User: How can a small helical binder grip a protein surface that mixes exposed aromatic rings with charged and polar groups? My target is a peroxiredoxin from Micrococcaceae.

Target sequence: MVTGSSLPAPAAGQHAPAFALSNQYGELIESSAMGEDAFFLVFYPFAFSAVCGSELEELQKIHSEFTAQGVRILGISVDHKFALRTYAEQIHCGFDLLADFWPHGAVAKRYGAFNLESGAATRNTFLIQGERIIDSFSSPIHQARAITRYRQALELLK

Starting minibinder: DDDDDEDLKKLTKEELAELKRITIDYHENYKETGNGEEAMEEFYRQFRKFKKKRRARLKREAKKKKR

The predicted pose of the binder on its target:
Amino acid sequence: MVTGSSLPAPAAGQHAPAFALSNQYGELIESSAMGEDAFFLVFYPFAFSAVCGSELEELQKIHSEFTAQGVRILGISVDHKFALRTYAEQIHCGFDLLADFWPHGAVAKRYGAFNLESGAATRNTFLIQGERIIDSFSSPIHQARAITRYRQALELLK
Amino acid sequence: DDDDDEDLKKLTKEELAELKRITIDYHENYKETGNGEEAMEEFYRQFRKFKKKRRARLKREAKKKKR
């Protein structure tokens, strides 16, 4: 076990670890600037993976269901912003992809969403509002997270 | 950083393949060594070369449009 490099994921009701990361366009996205707006923080291993691409494309197809409720989707991986921008163009992803590039995976580590063996993020999703975790779920590295689980999480917002 | 919005829209097929390769190399380097600083330094070394080539191409194209 590697101490200090793998924190437990925050549970529902706990404080959401803060972040300030560039999106694929170089814009700074700060968790503290969200106020009471809810958002999904969607960790995924890395750009140009087939599973990641398919999963993000499915989220893009239903993105309007989220925005209609005022809920943002923020993807996050250890990739550089330039790679993320190319990736977003390639898969037609219109929501923000955050670069947890340097220090490598620092935000993923604070969320317990960093795989020490692969050096990449896990498939953990957190629904965050008011700097608190409202809900969280995950899937194994080779399995996409189910769209129905995202919809279940949305029902918890009040 | 001047290689933002408009520059990415003009990637050639070769430039796209090179950027994808640089990105994959970064992940493989990190996975093999566990050394984030070394992997990052090699990524930026390759990325700087990529940017120089691309800026030269864009400069040539800008001259053609002025004519």
């Amino acid at each position: 076990m590697v101490t200090g490099s793998s924190l437990p994921a925050p549970a529902a009701g706990q404080h959401a670890p803060a972040f300030a990361l560039s999106n694929q366009y170089g814009e700074l996205i700060e968790s503290s600037a969200m106020g009471e707006d809810a958002f999904f923080l969607v960790f995924y291993p890395f750009a140009f993976s087939a599973v990641c691409g398919s999963e993000l494309e499915e989220l893009q197809k239903i993105h309007s269901e989220f925005t209609a409720q005022g809920v943002r989707i923020l993807g996050i991986s250890v990739d550089h912003k330039f790679a993320l921008r190319t990736y977003a163009e390639q898969i037609h992803c219109g929501f923000d992809l955050l670069a947890d590039f340097w220090p490598h995976g620092a935000v993923a580590k604070r969320y317990g969403a960093f795989n020490l063996e692969s050096g990449a993020a896990t498939r953990n999703t957190f629904l965050i509002q008011g700097e608190r975790i409202i809900d969280s779920f995950s899937s194994p590295i080779h399995q996409a997270r189910a769209i129905t689980r995202y919809r279940q999480a949305l029902e918890l917002l009040k | 950083d001047d290689d933002d919005d408009e520059d990415l829209k003009k990637l050639t097929k070769e430039e796209l393949a090179e950027l994808k390769r640089i990105t994959i190399d970064y992940h493989e380097n990190y996975k093999e060594t566990g050394n984030g600083e070394e992997a990052m330094e090699e990524f930026y070394r390759q990325f700087r070369k990529f940017k120089k080539k691309r800026r030269a191409r864009l400069k040539r194209e800008a001259k053609k449009k002025k004519r």

Expert: It has to cover greasy surface without leaving buried polar groups unpartnered. All structures and binding changes here are computed, and no measurement confirms them.

User: Each candidate alters the current lead, initially the starting minibinder. Is binding enhanced by aspartate 4 to glutamate with tyrosine 26 to proline?

Expert: No, it is predicted to be diminished. Binder Asp4 has no lasting contact, but Tyr26 rests against the target's Phe101 and His104 and hydrogen-bonds to the latter. The candidate finds no reliable binding position. Proline removes the ring and could distort the second helix, though the replacements are not separated.

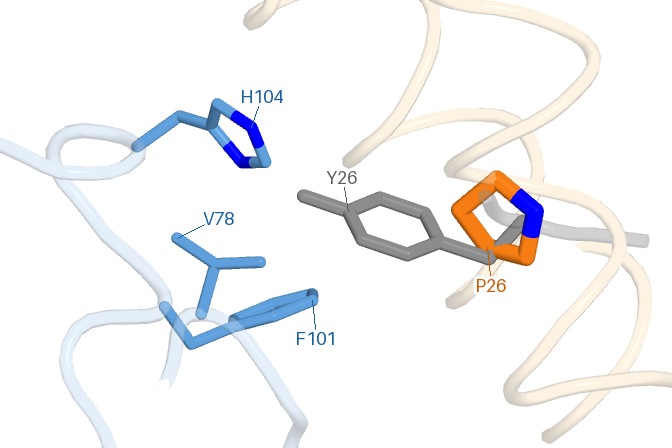
Tyrosine 26 to proline near target Phe101 and His104, with the old side chain gray, the new one orange and target residues blue. Only one of the repeated predictions is pictured each time, with dashes for its possible hydrogen bonds; the discussion ignores those that don't recur across predictions.

User: Explain briefly how tyrosine 26 to glutamine changes binding.

Expert: It erodes predicted binding, and the docking becomes uncertain. Glutamine suits a helix and can hydrogen-bond, so what is missing is probably the broad ring against target Phe101 and His104.

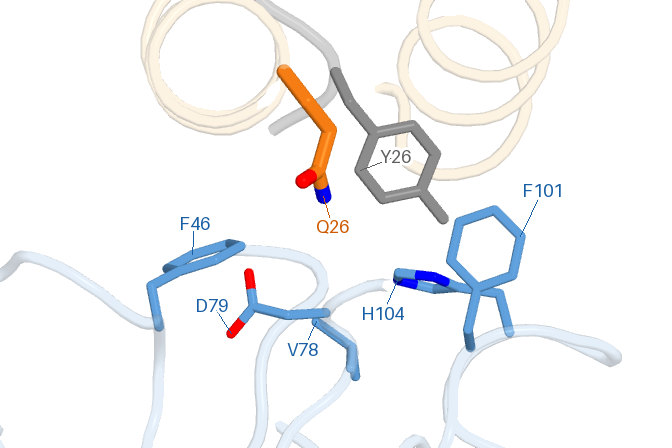
Tyrosine 26 to glutamine near target Phe101 and His104.

User: Tell me if lysine 31 to arginine with asparagine 35 to aspartate compromises binding.

Expert: It doesn't; it is predicted to strengthen it, and both enter the lead. Either side chain at 31 only grazes target Glu117 and Ser118, while loop position 35 stays clear of the target. These contacts don't explain the gain.

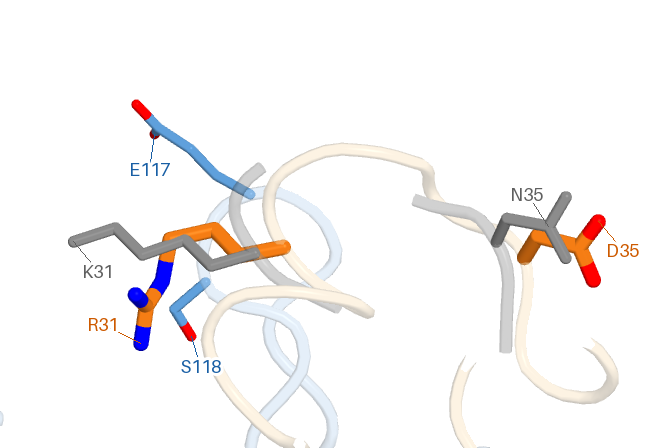
Lysine 31 to arginine and asparagine 35 to aspartate, with target Glu117 and Ser118.

User: How should histidine 27 to phenylalanine with tyrosine 30 to phenylalanine rank against the current lead?

Expert: Far below it in predicted binding. On the binder's second helix, His27 touches target Phe46 and Val78 and hydrogen-bonds to Asp79, while Tyr30 lies against target His104, Phe114 and Gly119. No dependable complex emerges. Both replacements remove polar groups, and phenylalanine cannot supply the bond to Asp79.

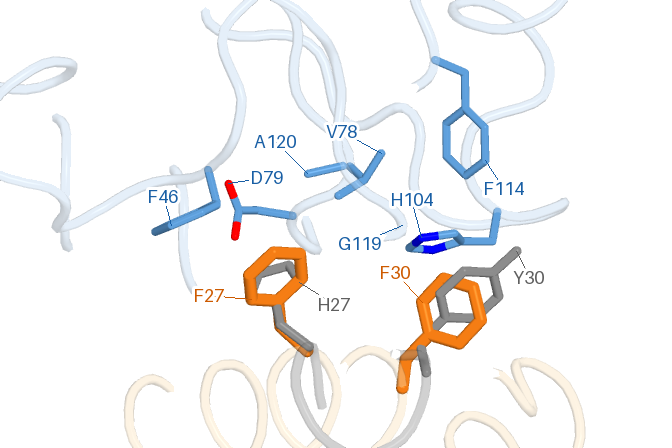
Histidine 27 and tyrosine 30 to phenylalanine near target Phe46, Asp79 and His104.

User: Could lysine 9 to glutamate weaken the interaction?

Expert: Unlikely; predicted binding stays similar, and the lead keeps lysine. This loop residue sits near target Arg85, whereas glutamate sits near target Glu89, apparently trading one repulsion for another.

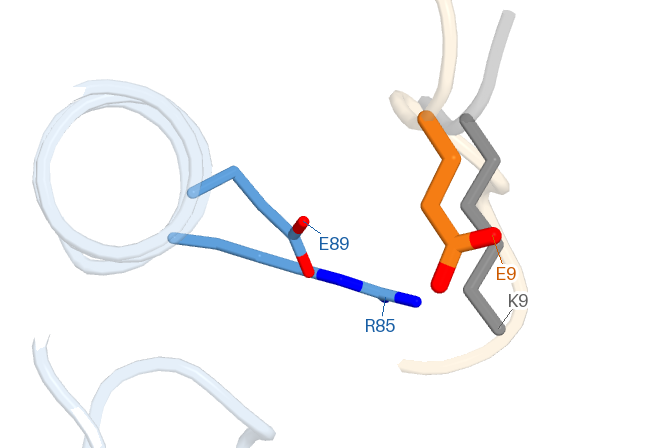
Lysine 9 to glutamate near target Arg85 and Glu89.

User: Is binding enhanced by tyrosine 30 to phenylalanine alone?

Expert: No, it is computed to be diminished, with no trustworthy placement. The ring that met target His104, Phe114 and Gly119 remains, so the hydroxyl seems to matter, although no hydrogen bond explains why. The earlier pair fares worse still, suggesting that His27 also contributes.

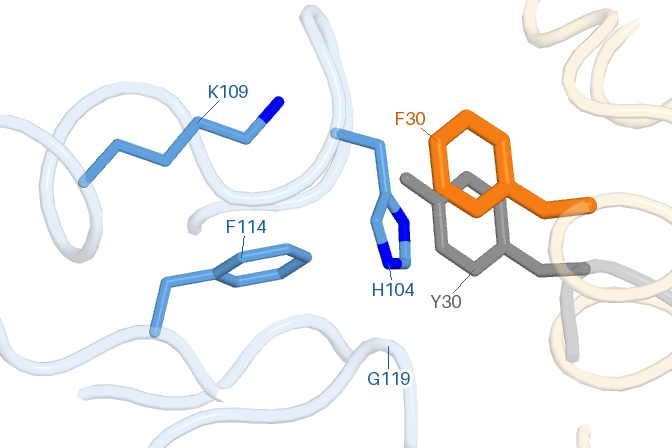
Tyrosine 30 to phenylalanine near target His104, Phe114 and Gly119.

User: How does leucine 19 to methionine change binding?

Expert: It boosts predicted binding and joins the lead. From the second helix, leucine touches target Thr86; methionine reaches Ala83 as well. Its longer, flexible chain plausibly fits this stretch of target helix more closely.

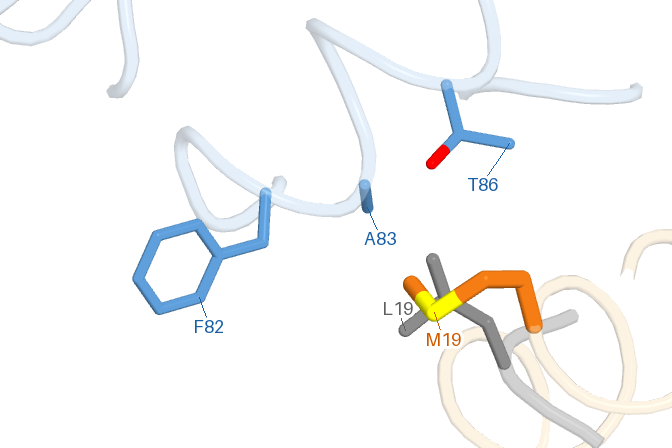
Leucine 19 to methionine near target Phe82, Ala83 and Thr86.

User: Tell me whether tyrosine 26 to glutamate with glutamate 37 to isoleucine compromises binding.

Expert: Yes, predicted binding is severely compromised. Binder Tyr26 engages target Phe101 and His104, and Glu37, on the third helix, leans on target Trp102. The candidate has no convincing bound arrangement. Losing the ring at 26 again looks costly, though isoleucine's share is unknown.

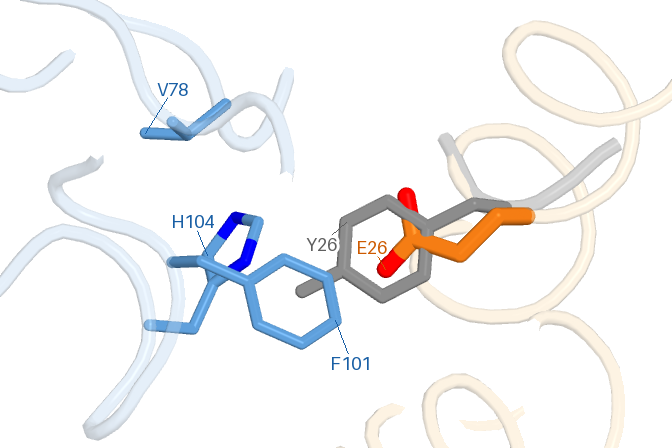
Tyrosine 26 to glutamate near target Val78, Phe101 and His104.

User: Where does phenylalanine 47 to tyrosine rank against the current lead?

Expert: Below it, by prediction. Both rings reach from the third helix to target Phe82, so contacts alone don't explain the drop. The added hydroxyl may be awkward in greasy surroundings.

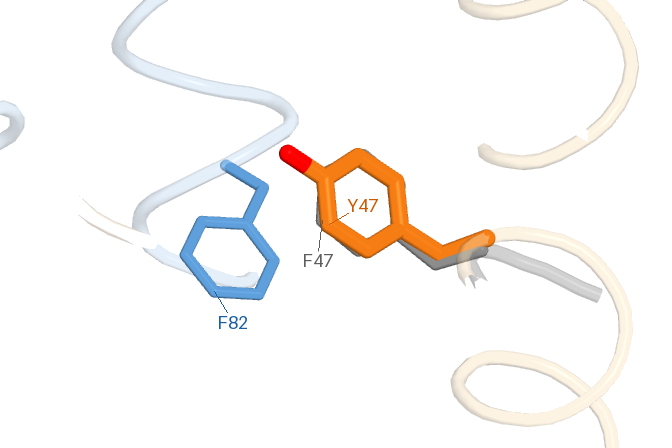
Phenylalanine 47 to tyrosine beside target Phe82.

User: Could arginine 31 to tyrosine with methionine 40 to phenylalanine weaken the interaction?

Expert: Yes, it is expected to weaken it greatly. Binder Arg31 only brushes the target, but Met40, on the third helix, lies against target Phe101 and Trp102. The new complex is unresolved. A rigid ring may fit poorly there, but either replacement could be responsible.

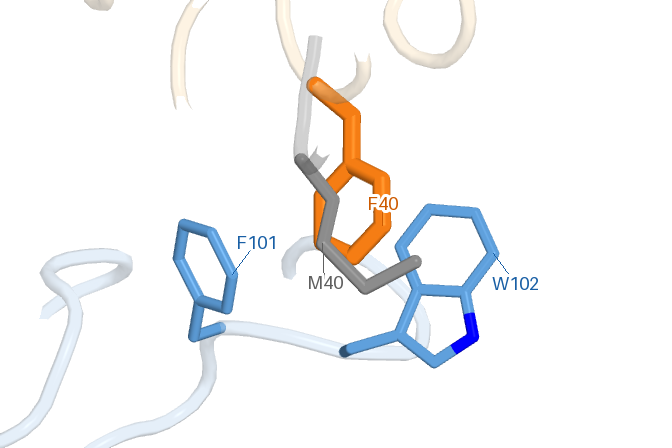
Methionine 40 to phenylalanine near target Phe101 and Trp102.

User: Is binding enhanced by lysine 20 to glutamate with threonine 23 to tryptophan?

Expert: No, it is sharply diminished in the prediction. Both original residues meet target Phe48 from the second helix, and Thr23 also touches target Ala83. No credible docking remains. Tryptophan may be too bulky, and glutamate may suit an aromatic face less than lysine does.

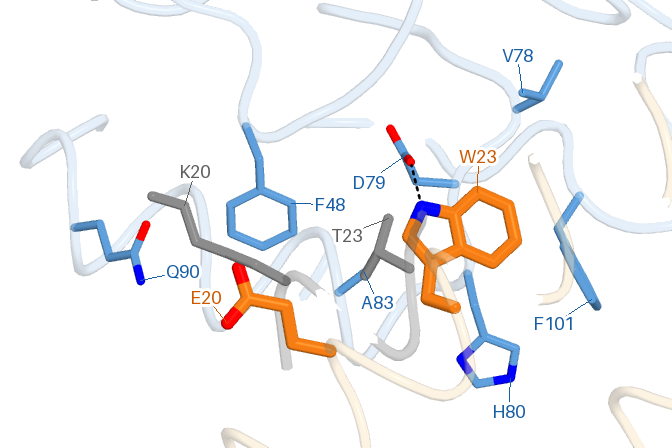
Lysine 20 to glutamate and threonine 23 to tryptophan near target Phe48 and Ala83.

User: Explain how aspartate 1 to glycine with phenylalanine 43 to arginine changes binding.

Expert: It erodes predicted binding heavily, leaving the binder's position uncertain. Binder Asp1 makes no steady contact, whereas Phe43 nestles against target His80 and Phe101. Putting a charge among those rings is the likelier cause.

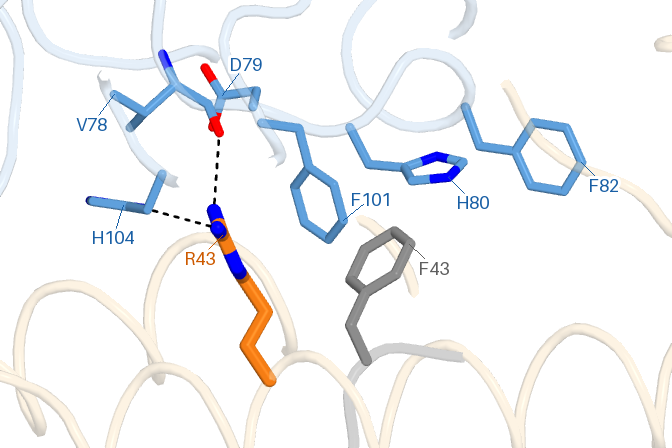
Phenylalanine 43 to arginine near target His80 and Phe101.

User: Tell me if lysine 20 to histidine compromises binding.

Expert: Yes, the modelled binding is compromised. Both side chains contact target Phe48, but lysine's long, positively charged chain may lie across that ring better than the shorter, mostly neutral histidine.

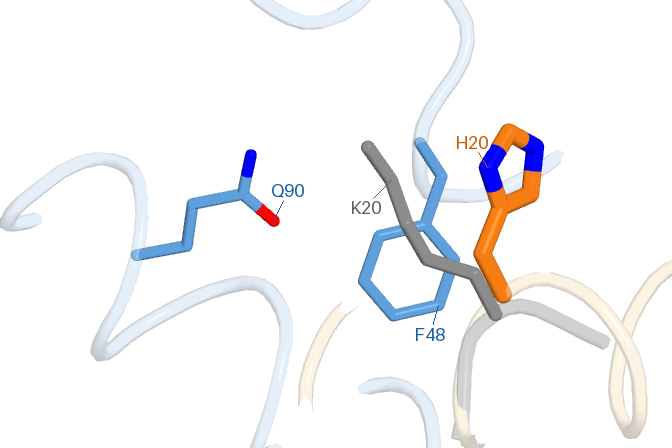
Lysine 20 to histidine near target Phe48 and Gln90.

User: How should glutamate 6 to aspartate with methionine 40 to arginine rank against the current lead?

Expert: Above it in predicted binding, so both are kept. Position 6, in the first helix, goes from no regular contact to grazing target Arg85. Arg40 retains methionine's contacts with target Phe101 and Trp102, and binder His27 adds packing against target Asp79. Arginine is flexible like methionine and could offer cation–π attraction, but neither replacement can take sole credit.

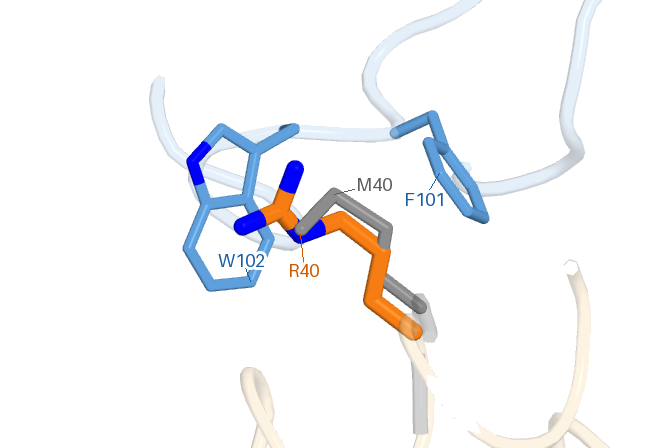
Methionine 40 to arginine near target Phe101 and Trp102.

User: Could tyrosine 26 to tryptophan with tyrosine 44 to asparagine weaken the interaction?

Expert: Yes, it likely does, by prediction. Trp26 still covers target Phe101 and His104, but hydrogen-bonds to the Val78 backbone instead of His104. Asn44 loses tyrosine's hydrogen bond to target His80 and its packing on His80 and Phe101. Elsewhere, binder His27 loses some packing, while Phe47 and Phe50 gain some. The gap at 44 may explain the decline, though tryptophan could contribute.

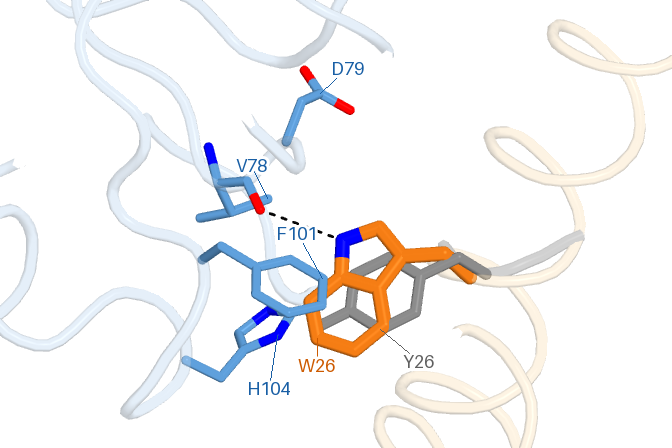
Tyrosine 26 to tryptophan near target Val78, Phe101 and His104.

User: Is binding enhanced by leucine 11 to isoleucine with glycine 36 to proline?

Expert: Yes, it is predicted to be enhanced, and both are carried forward. Loop residue Leu11 touches target Thr86; isoleucine adds Phe82 and Arg85. Gly36 only skims target Trp102; proline presses against Trp102 and His104. Binder Phe47 and Phe50 gain contacts, while Leu8 and His27 lose some. Broader coverage may explain the gain, and proline is well tolerated here at the start of a helix, but the individual effects are unknown.

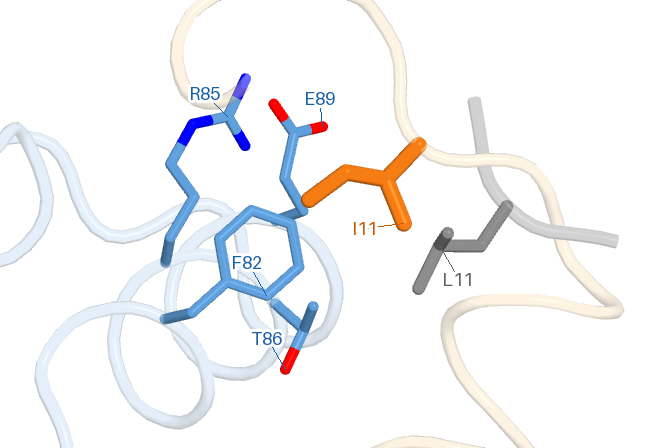
Leucine 11 to isoleucine near target Phe82, Arg85 and Thr86.

User: Which design is best overall?

Expert: That last candidate, which carries Asp6, Ile11, Met19, Arg31, Asp35, Pro36 and Arg40. Its interface is confidently modelled, and its predicted binding far exceeds that of the start.

Final sequence: DDDDDDDLKKITKEELAEMKRITIDYHENYRETGDPEEAREEFYRQFRKFKKKRRARLKREAKKKKR

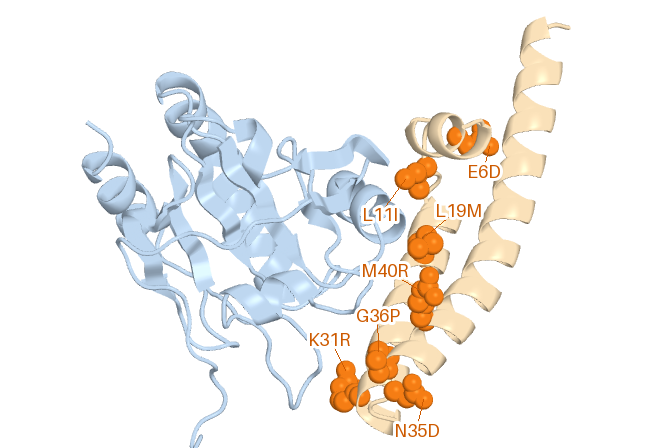
The whole final complex, with the target pale blue, the binder pale orange and side chains that differ from the start as orange spheres.

User: What does this target want from a binder?

Expert: The predictions favor aromatic side chains around the target's His80, Phe82, Phe101 and His104: tyrosine at binder positions 26, 30 and 44, and phenylalanine at 43 and 47. They favor His27 as a partner for target Asp79, with Lys20 and a compact Thr23 against target Phe48. Met19 and Ile11 cover the target helix around Thr86, while Pro36 and Arg40 meet target Trp102. Support is firmest at 19, 20, 26, 30 and 47, where single replacements isolate the effect.

The predictions discourage removing the ring at 26, dropping the hydroxyl at 30, adding one at 47 or putting histidine at 20. On the weaker evidence of paired replacements, they also disfavor bulk at 23, a rigid ring at 40, charge at 43 and a short side chain at 44.